Q: The target is heat shock protein 15 from a Gammaproteobacteria bacterium: MSDRSRPLDQMRIDRWLWAARFYKTRSQAKIAVAGGKVRVNGAKAKPSREVRICDSLNITRGNDQIDIVVVALANQRGPAPVAQALYSETPESVERRAAHKAQRRMERAGLRMPKTKPSKRDRRHLMRMKTETEPD

The starting design is a 94-residue minibinder: HIEGISEAEVERVFQPYLDELQPRGQEIRRALEAAGEFSYDRLYDEFDVAIEERFDRFARQLREEHGVELTDEDIPDEFVDRFWAIAYAIAEQQ

Computed backbone of the complex, before any changes:
Amino acid sequence: MSDRSRPLDQMRIDRWLWAARFYKTRSQAKIAVAGGKVRVNGAKAKPSREVRICDSLNITRGNDQIDIVVVALANQRGPAPVAQALYSETPESVERRAAHKAQRRMERAGLRMPKTKPSKRDRRHLMRMKTETEPD
Amino acid sequence: HIEGISEAEVERVFQPYLDELQPRGQEIRRALEAAGEFSYDRLYDEFDVAIEERFDRFARQLREEHGVELTDEDIPDEFVDRFWAIAYAIAEQQ
């Protein structure tokens, strides 16, 4: 890769998203862009949108949103480390995703909090309540 | 890995589509060069179409012959990467 006579300065966003491994197929990337899942520099991306180095992208994938800056362009989908080198996640995005993950963990713990059986005292209270309330 | 079918049988079903793509990719490149329109962007646009068509046929064949329903989300990265390896090799020819 030593030919500098024709460097890439922009490329279609769907190809870039695919090369960076945000989407498994280029069709999935095209659908995501058309469906409003990708914003470029704060604006909803058009299917024909091209990206450049230093563009800011907000990408929605499932329940996750990630904000990144484009660091490099590539026409090929390489191994995961190469793909990850095409962008840099913003510090704010890292923090937001970490907070969201922590919140989901707390919600699962809260929704499934009874890890322990009721104590013998608790069971006696429940039994007494049943027998002393309106009998059926 | 695709549930409901062995790896050996998936490979047998998939391989002919790879075999078809190679000469088709060469035809695409030659046509673009003859028209003075060759570029990575144009070549990869054409490969997008050719690969998607073959994935559609592959998925249909799996459904019809093996009862396996394959969605875009279920496509293993391995098959995507194998198709595109052909495109990259053809793009780098000179």

What is the site like?

A: It includes the target's helical residues Arg15, Trp18, Arg26 and Ser27, and its loop residues Arg21, Lys24, Thr25, Asn75, Gln76 and Arg77. All structures and outcomes here are computed predictions, not experimental findings.

Q: What happens when the binder takes Tyr44 to Met and Asp81 to Leu?

A: The starting design has no reliable placement on the target, so neither residue has known partners. The mutant ranks lower. It cannot be placed either, leaving no contacts to explain why.

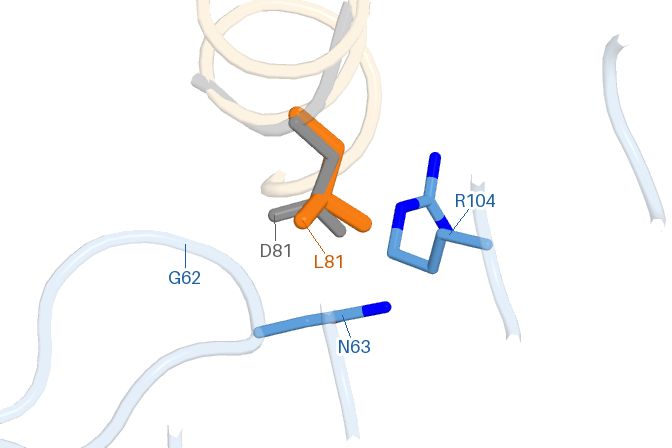
Asp81 to Leu, with the old binder overlaid on the new pose, shows the old side chain in gray, the new in orange, and target Gly62, Asn63 and Arg104 in blue. Only one of the repeated predictions is pictured each time, with dashes for its possible hydrogen bonds; only those that persist from model to model count as bonds in the text.

Q: What about Ile75 to Glu, Val80 to Glu, Ala85 to Gln and Tyr88 to Asp?

A: Position 75 lies in a loop and the others in helix 3, again without known partners. By the model, this mutant is less likely to bind, and its pose stays uncertain.

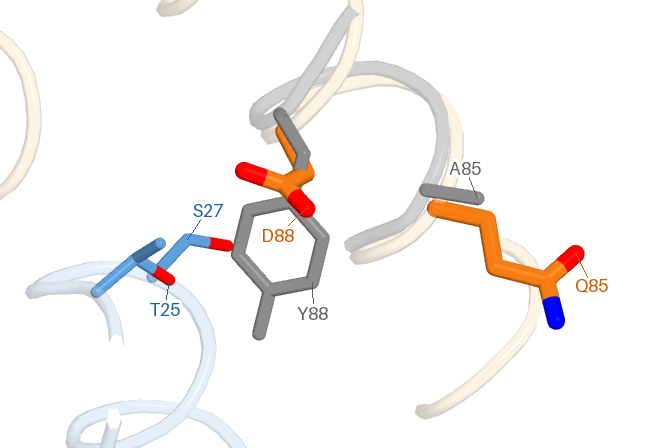
Tyr88 to Asp and Ala85 to Gln are overlaid near target Thr25 and Ser27.

Q: And Phe55 to Met with Glu92 to Asn?

A: These sit in helices 2 and 3, with no assignable contacts. The mutant ranks far higher and becomes the parent sequence, the one that further changes build on. A defined pose appears, with Met55 against target Lys24 and Asn92 lacking a steady partner. Flexible methionine may fit lysine's hydrocarbon stem better than a rigid ring does, though either change could be responsible.

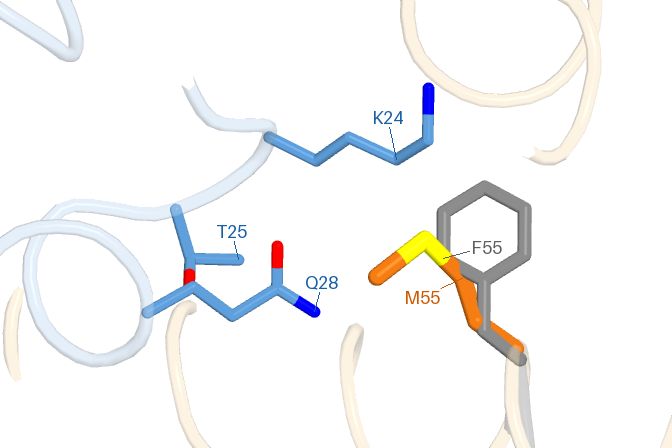
Phe55 to Met is overlaid near target Lys24, Thr25 and Gln28.

Q: How do Tyr40 to Leu, Asp41 to Lys, Tyr44 to Phe and Ile75 to Val fare?

A: In helix 2, Tyr40 rests on target Arg4, Tyr44 rests on target Trp18, and Asp41 forms salt bridges with target Arg15 and Arg26. Ile75's backbone hydrogen-bonds to target Lys24. The mutant is predicted to bind more weakly. Phe44 and Val75 keep their contacts, but Leu40 loses its partner and Lys41 only grazes target Arg26. A positive charge facing arginines probably contributes.

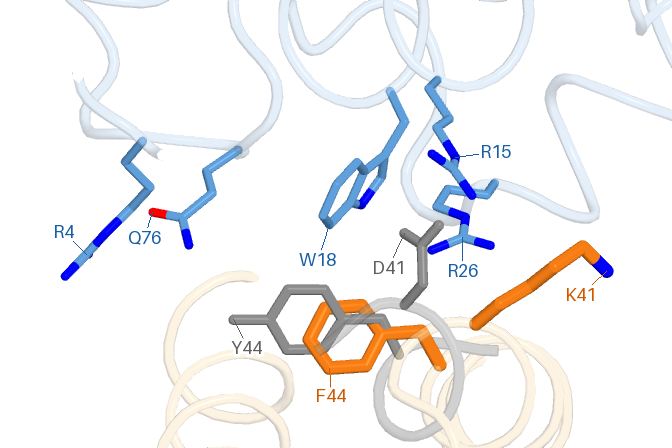
Asp41 to Lys and Tyr44 to Phe appear with target Arg15, Trp18 and Arg26.

Q: What comes of Ile51 to Val and Asp77 to Glu?

A: Ile51 brushes target Thr25, while Asp77, in helix 3, pairs with target Arg21, Lys24 and Arg77. This mutant ranks higher, and both changes enter the parent sequence. The new residues keep the same partners. Elsewhere, binder Tyr40 and Tyr44 settle against target Gln76, binder Asp48 trades packing for a hydrogen bond with target Ser27, and binder Tyr88 loses its bond to the backbone of target Arg77. The longer acid or smaller valine may let the binder seat itself better.

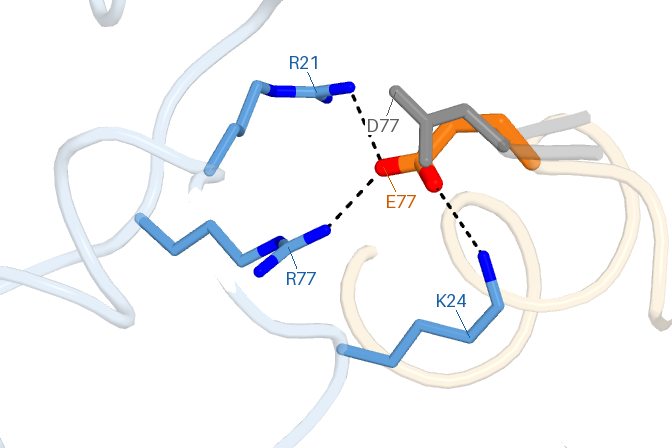
Asp77 to Glu is shown with target Arg21, Lys24 and Arg77.

Q: What about Ser39 to Thr with Asp41 to Glu?

A: Ser39, in a loop, has no steady partner. Asp41 bridges target Arg15 and Arg26, and its backbone bonds to the latter. Predicted binding is much weaker. Thr39 remains unengaged, Glu41 only skims target Arg26, and binder Tyr44 loses target Gln76. This suggests a shift of helix 2, attributable to neither change alone.

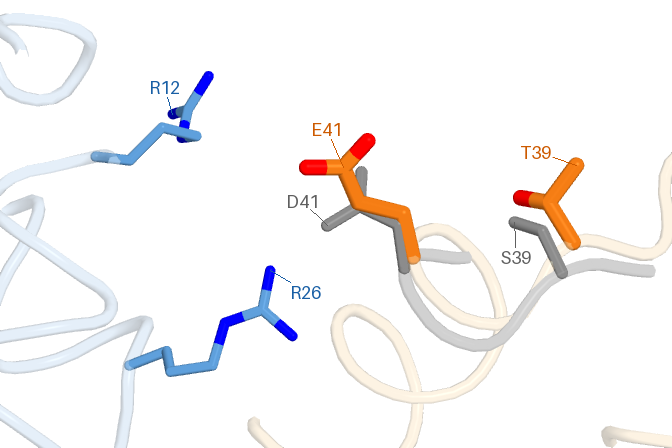
Asp41 to Glu and Ser39 to Thr are overlaid near target Arg12 and Arg26.

Q: And Tyr44 to Met with Asp48 to Asn?

A: Tyr44 lies against target Trp18 and Gln76, hydrogen-bonding to the latter. Asp48 nestles against target Thr25 and Arg26, bonding to the backbone of target Arg26 and Ser27 and to that serine's side chain. The mutant ranks far lower and has no dependable pose. Backbone NH groups at the start of a helix favor a negative charge, so neutral asparagine may be a poor substitute, although the ring at 44 is also gone.

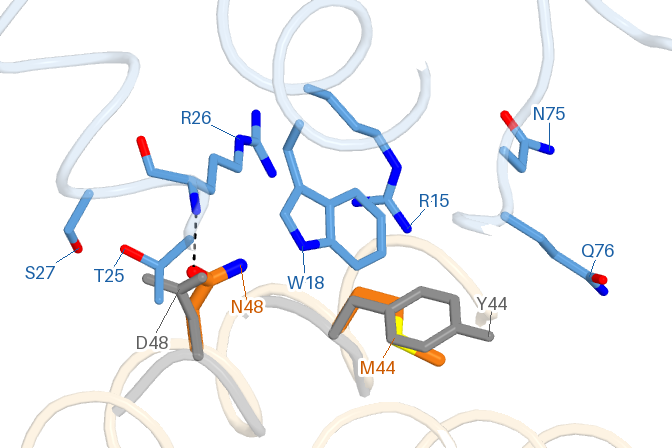
Asp48 to Asn and Tyr44 to Met appear with target Trp18, Arg26, Ser27 and Gln76.

Q: What do Tyr40 to Lys and Glu77 to Asp do?

A: Tyr40 leans on target Gln76, and Glu77 pairs with target Arg21, Lys24 and Arg77. The model finds binding far less likely. Asp77 keeps those salt bridges, but Lys40 has no lasting contact, and binder Tyr44 and Asn92 lose hydrogen bonds to target Gln76. The cost seems to lie around that glutamine.

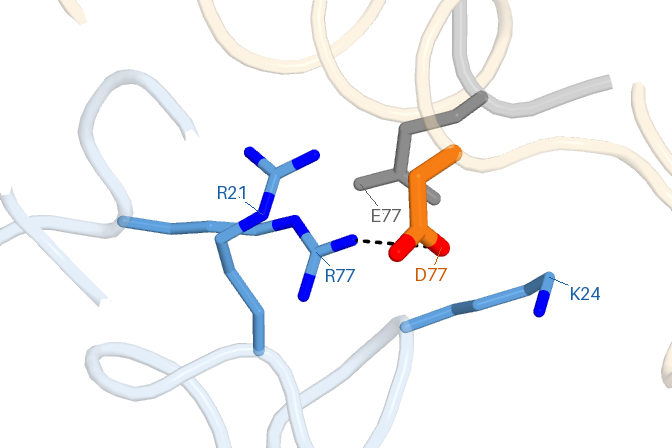
Glu77 to Asp is drawn beside target Arg21, Lys24 and Arg77.

Q: How about Asp41 to Leu and Glu52 to Pro?

A: Asp41 holds target Arg15 and Arg26, while Glu52 touches and hydrogen-bonds to target Thr25. The mutant ranks lower. Leu41 hardly reaches target Arg15, and Pro52 keeps only the packing. Binder Asp48 gains a salt bridge to target Arg26 but loses its bonds to the target backbone. Both the missing charge at 41 and a proline distorting helix 2 are plausible causes.

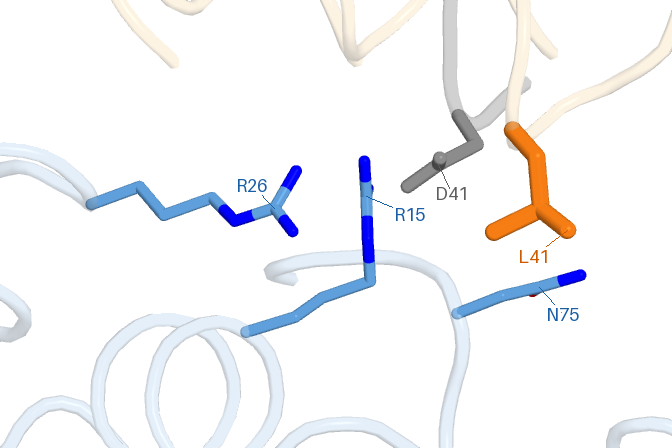
Asp41 to Leu is shown with target Arg15, Arg26 and Asn75.

Q: And Tyr40 to Leu with Asp48 to Asn?

A: Tyr40 contacts target Gln76, and Asp48 grips the target from Thr25 to Ser27. This mutant is predicted to bind much more weakly, and its placement becomes uncertain. Both mutants carrying Asn48 lose their pose, which implicates that change without isolating it.

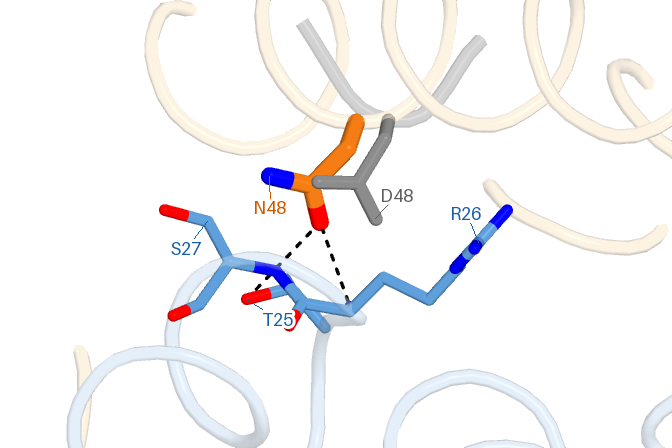
Asp48 to Asn appears beside target Thr25, Arg26 and Ser27.

Q: What happens with Asp41 to Glu and Asn92 to Asp?

A: Asp41 pairs with target Arg15 and Arg26, and Asn92 hydrogen-bonds to target Gln76. The result ranks far lower. Glu41 keeps both salt bridges, while Asp92 bonds to target Ser2 instead. Binder Tyr40 comes away from target Gln76, and binder Trp84 from target Arg77. That lost packing may matter more than the length of the acid at 41.

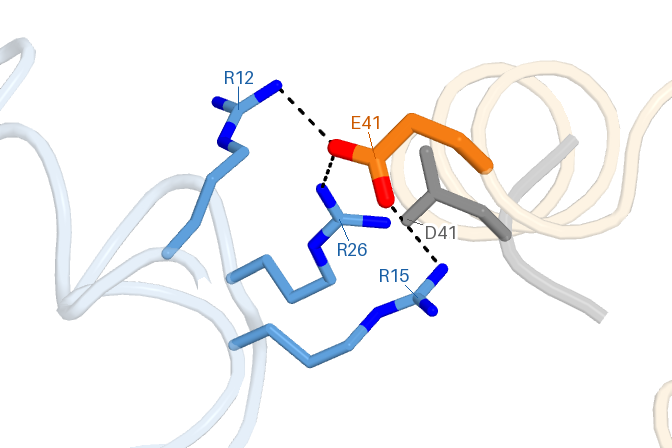
Asp41 to Glu is drawn with target Arg12, Arg15 and Arg26.

Q: What about Tyr44 to Lys and Glu77 to Asp?

A: Tyr44 sits against target Trp18 and Gln76, and Glu77 bridges target Arg21, Lys24 and Arg77. Binding is far less likely, by the model, and no trustworthy pose remains. Since Asp77 supports a pose in other designs, the likelier cause is a positive charge replacing a ring at this basic site.

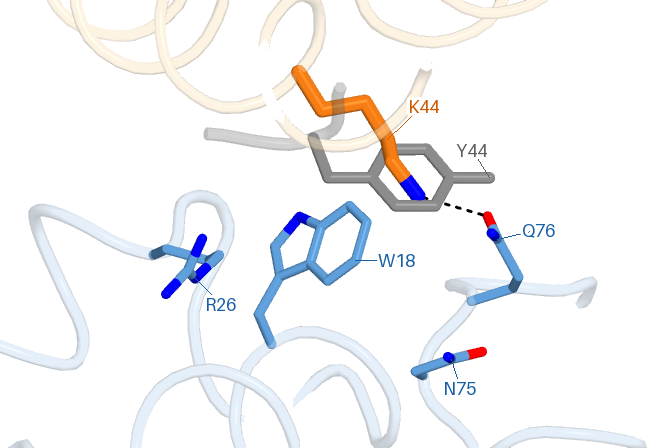
Tyr44 to Lys is shown with target Trp18, Arg26 and Gln76.

Q: And Tyr44 to Val with Asp72 to Thr?

A: Tyr44 spans target Trp18 and Gln76, while loop residue Asp72 grazes target Lys24. The mutant ranks much lower. Val44 reaches only the tryptophan, and Thr72 brushes target Lys24 and Gln28. Binder Asp41, Glu52 and Asn92 also lose polar contacts, so valine may be too small to keep the interface aligned.

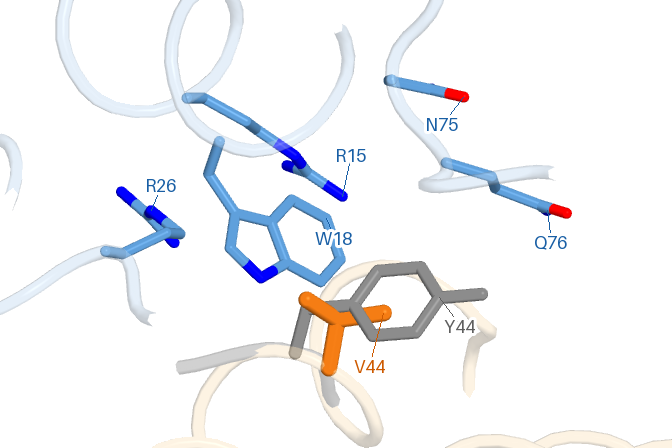
Tyr44 to Val appears with target Trp18, Arg26 and Gln76.

Q: How do Tyr44 to Phe and Asn92 to Tyr fare?

A: Both original residues hydrogen-bond to target Gln76, and Tyr44 also meets target Trp18. Much weaker binding is predicted. Phe44 retains the tryptophan contact but has no hydroxyl to offer, and Tyr92 only skims the glutamine. Binder Tyr40 leaves it too, and binder Asp48 loses a bond to target Ser27. The polar links to target Gln76 appear to matter, although their shares cannot be separated.

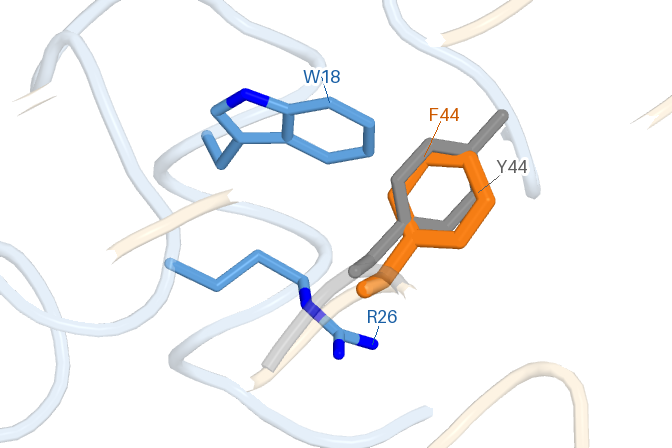
Tyr44 to Phe is overlaid near target Trp18 and Arg26.

Q: What comes of Asp41 to Glu, Leu43 to Phe, Glu52 to Val and Tyr88 to Asn?

A: Asp41 bridges target Arg15 and Arg26, Leu43 has no steady partner, Glu52 bonds to target Thr25, and Tyr88 rests on target Gln76. The mutant is predicted to bind more tightly and becomes the parent sequence.

Glu41 keeps the bridge to target Arg15, Phe43 stays unengaged, Val52 lies against target Thr25, and Asn88 bonds to the backbone of target Arg77. Binder Met55 and Glu77 add packing against target Thr25 and Arg21, respectively. Nonpolar cover for the threonine's methyl group may help. Glu41 also occurs in two much lower-ranking mutants, so its companions probably decide the outcome.

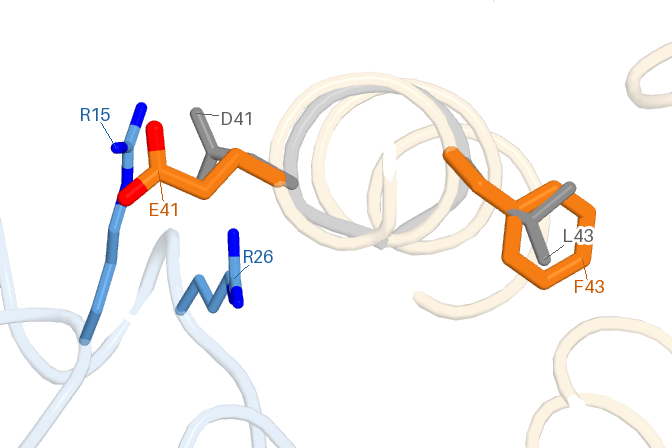
Asp41 to Glu and Leu43 to Phe are shown with target Arg15 and Arg26.

Q: What about Glu77 to Gln and Asn88 to Asp?

A: Glu77 now pairs with target Arg21 and Arg77, and Asn88 bonds to the latter's backbone. The mutant ranks far lower. Both replacements make only glancing contact, and binder Tyr40, Tyr44 and Asp45 lose contacts as well. Glutamine cannot form salt bridges and aspartate lacks asparagine's hydrogen-bond donor, so either could loosen helix 3.

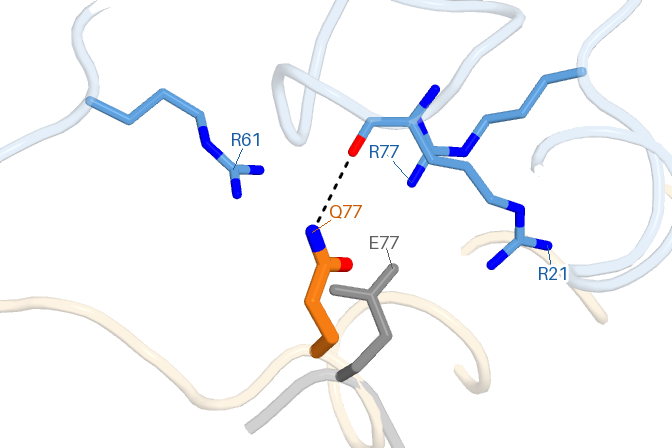
Glu77 to Gln is overlaid near target Arg21, Arg61 and Arg77.

Q: And Glu41 to Ser, Asp45 to Phe, Val51 to Met and Ala91 to Tyr?

A: Both acids pair with target Arg15, and Asp45 also with target Arg26. Val51 and Ala91 lightly touch target Thr25 and Gln76, respectively. By the model, this mutant is far less likely to bind, and it has no settled pose. Removing the arginines' partners is a plausible reason, though added bulk could contribute.

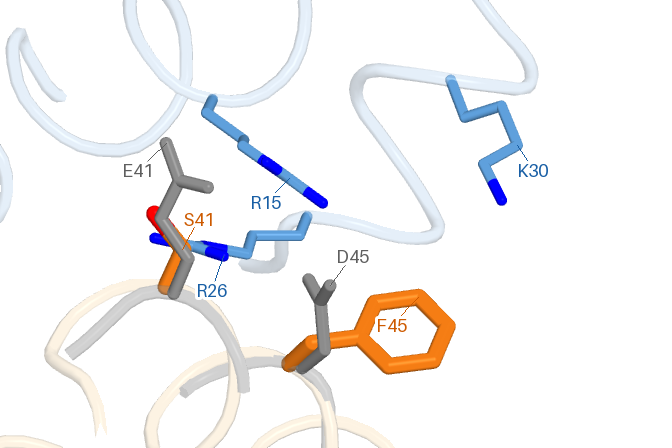
Asp45 to Phe and Glu41 to Ser are laid onto the earlier pose near target Arg15, Arg26 and Lys30.

Q: What do Asp48 to Glu and Asn92 to Phe do?

A: Asp48 hydrogen-bonds to target Arg26 and Ser27, and Asn92 to target Gln76. The mutant ranks much lower and cannot be placed reliably. Glutamate preserves the charge, so its extra length may be the trouble, or else phenylalanine's bulk and lack of a polar group.

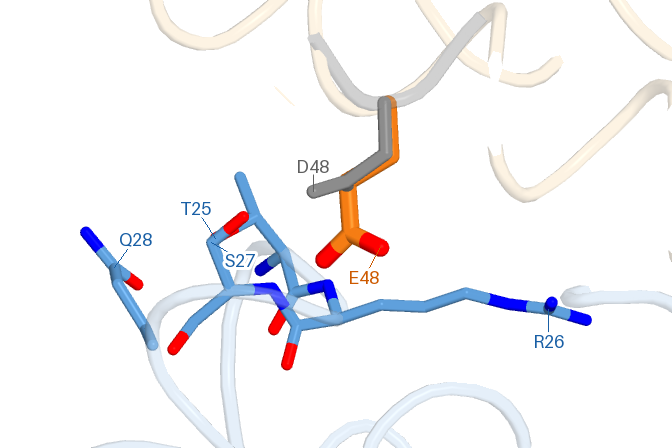
Asp48 to Glu is laid onto the earlier pose near target Thr25, Arg26 and Ser27.

Q: How about Ile75 to Glu, Glu77 to Val, Asp81 to Ser and Asn92 to Ser?

A: Ile75 brushes target Lys24, Glu77 bridges target Arg21 and Arg77, Asp81 pairs with target Arg21, and Asn92 bonds to target Gln76. Predicted binding is far weaker, with no clear pose. A new acid in the loop apparently cannot make up for what helix 3 loses.

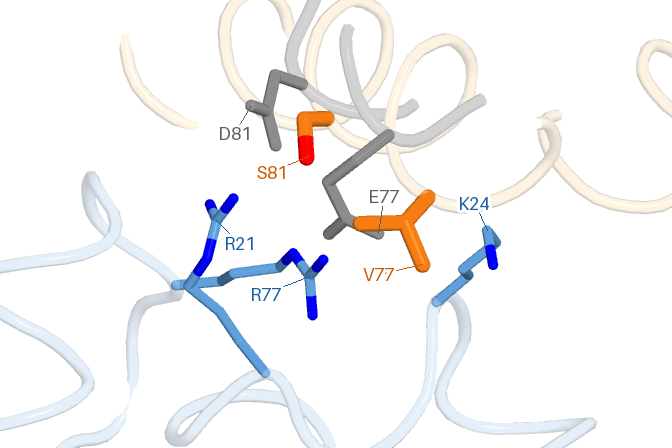
Glu77 to Val and Asp81 to Ser are laid onto the earlier pose near target Arg21, Lys24 and Arg77.

Q: Which design ranks highest overall?

A: It carries Asp41 to Glu, Leu43 to Phe, Ile51 to Val, Glu52 to Val, Phe55 to Met, Asp77 to Glu, Tyr88 to Asn and Glu92 to Asn. It ranks far higher than the start and has a confidently predicted interface. Its sequence is: HIEGISEAEVERVFQPYLDELQPRGQEIRRALEAAGEFSYERFYDEFDVAVVERMDRFARQLREEHGVELTDEDIPEEFVDRFWAIANAIANQQ

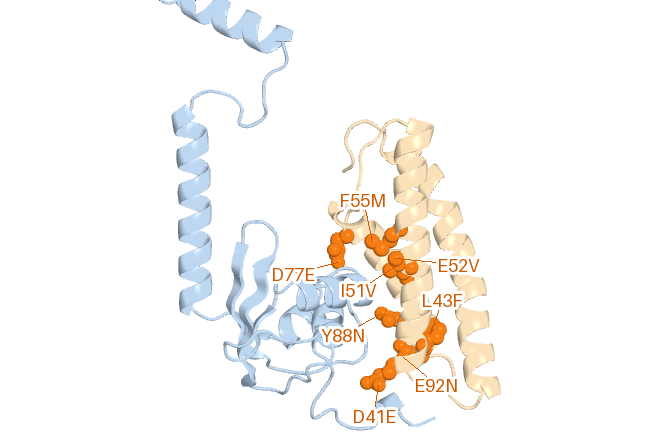
The whole final complex shows the target in pale blue and the binder in pale orange, with side chains that differ from the start as orange spheres.

Q: What does this target want from a binder?

A: The predictions favor acids around an aromatic center. Binder Glu41 and Asp45 face target Arg15 and Arg26, binder Glu77 and Asp81 face the patch of target Arg21 and Arg77, and the binder's short Asp48 meets the backbone of target Arg26 and Ser27. Binder Tyr44 and Trp84 cover target Trp18.

At the edges, they favor nonpolar binder Val52, Met55 and Val80 over target Lys24 and Thr25, binder Tyr40 against target Asn75 and Gln76, and hydrogen bonds from binder Tyr44 and Asn92 to target Gln76 and from binder Asn88 to the backbone of target Arg77.

They disfavor lysine at binder positions 40, 41 and 44, removing the acids that pair with arginines, proline within helix 2, and replacing binder Tyr44 or Asp48. Because every mutant combines changes, each single-position preference remains an inference.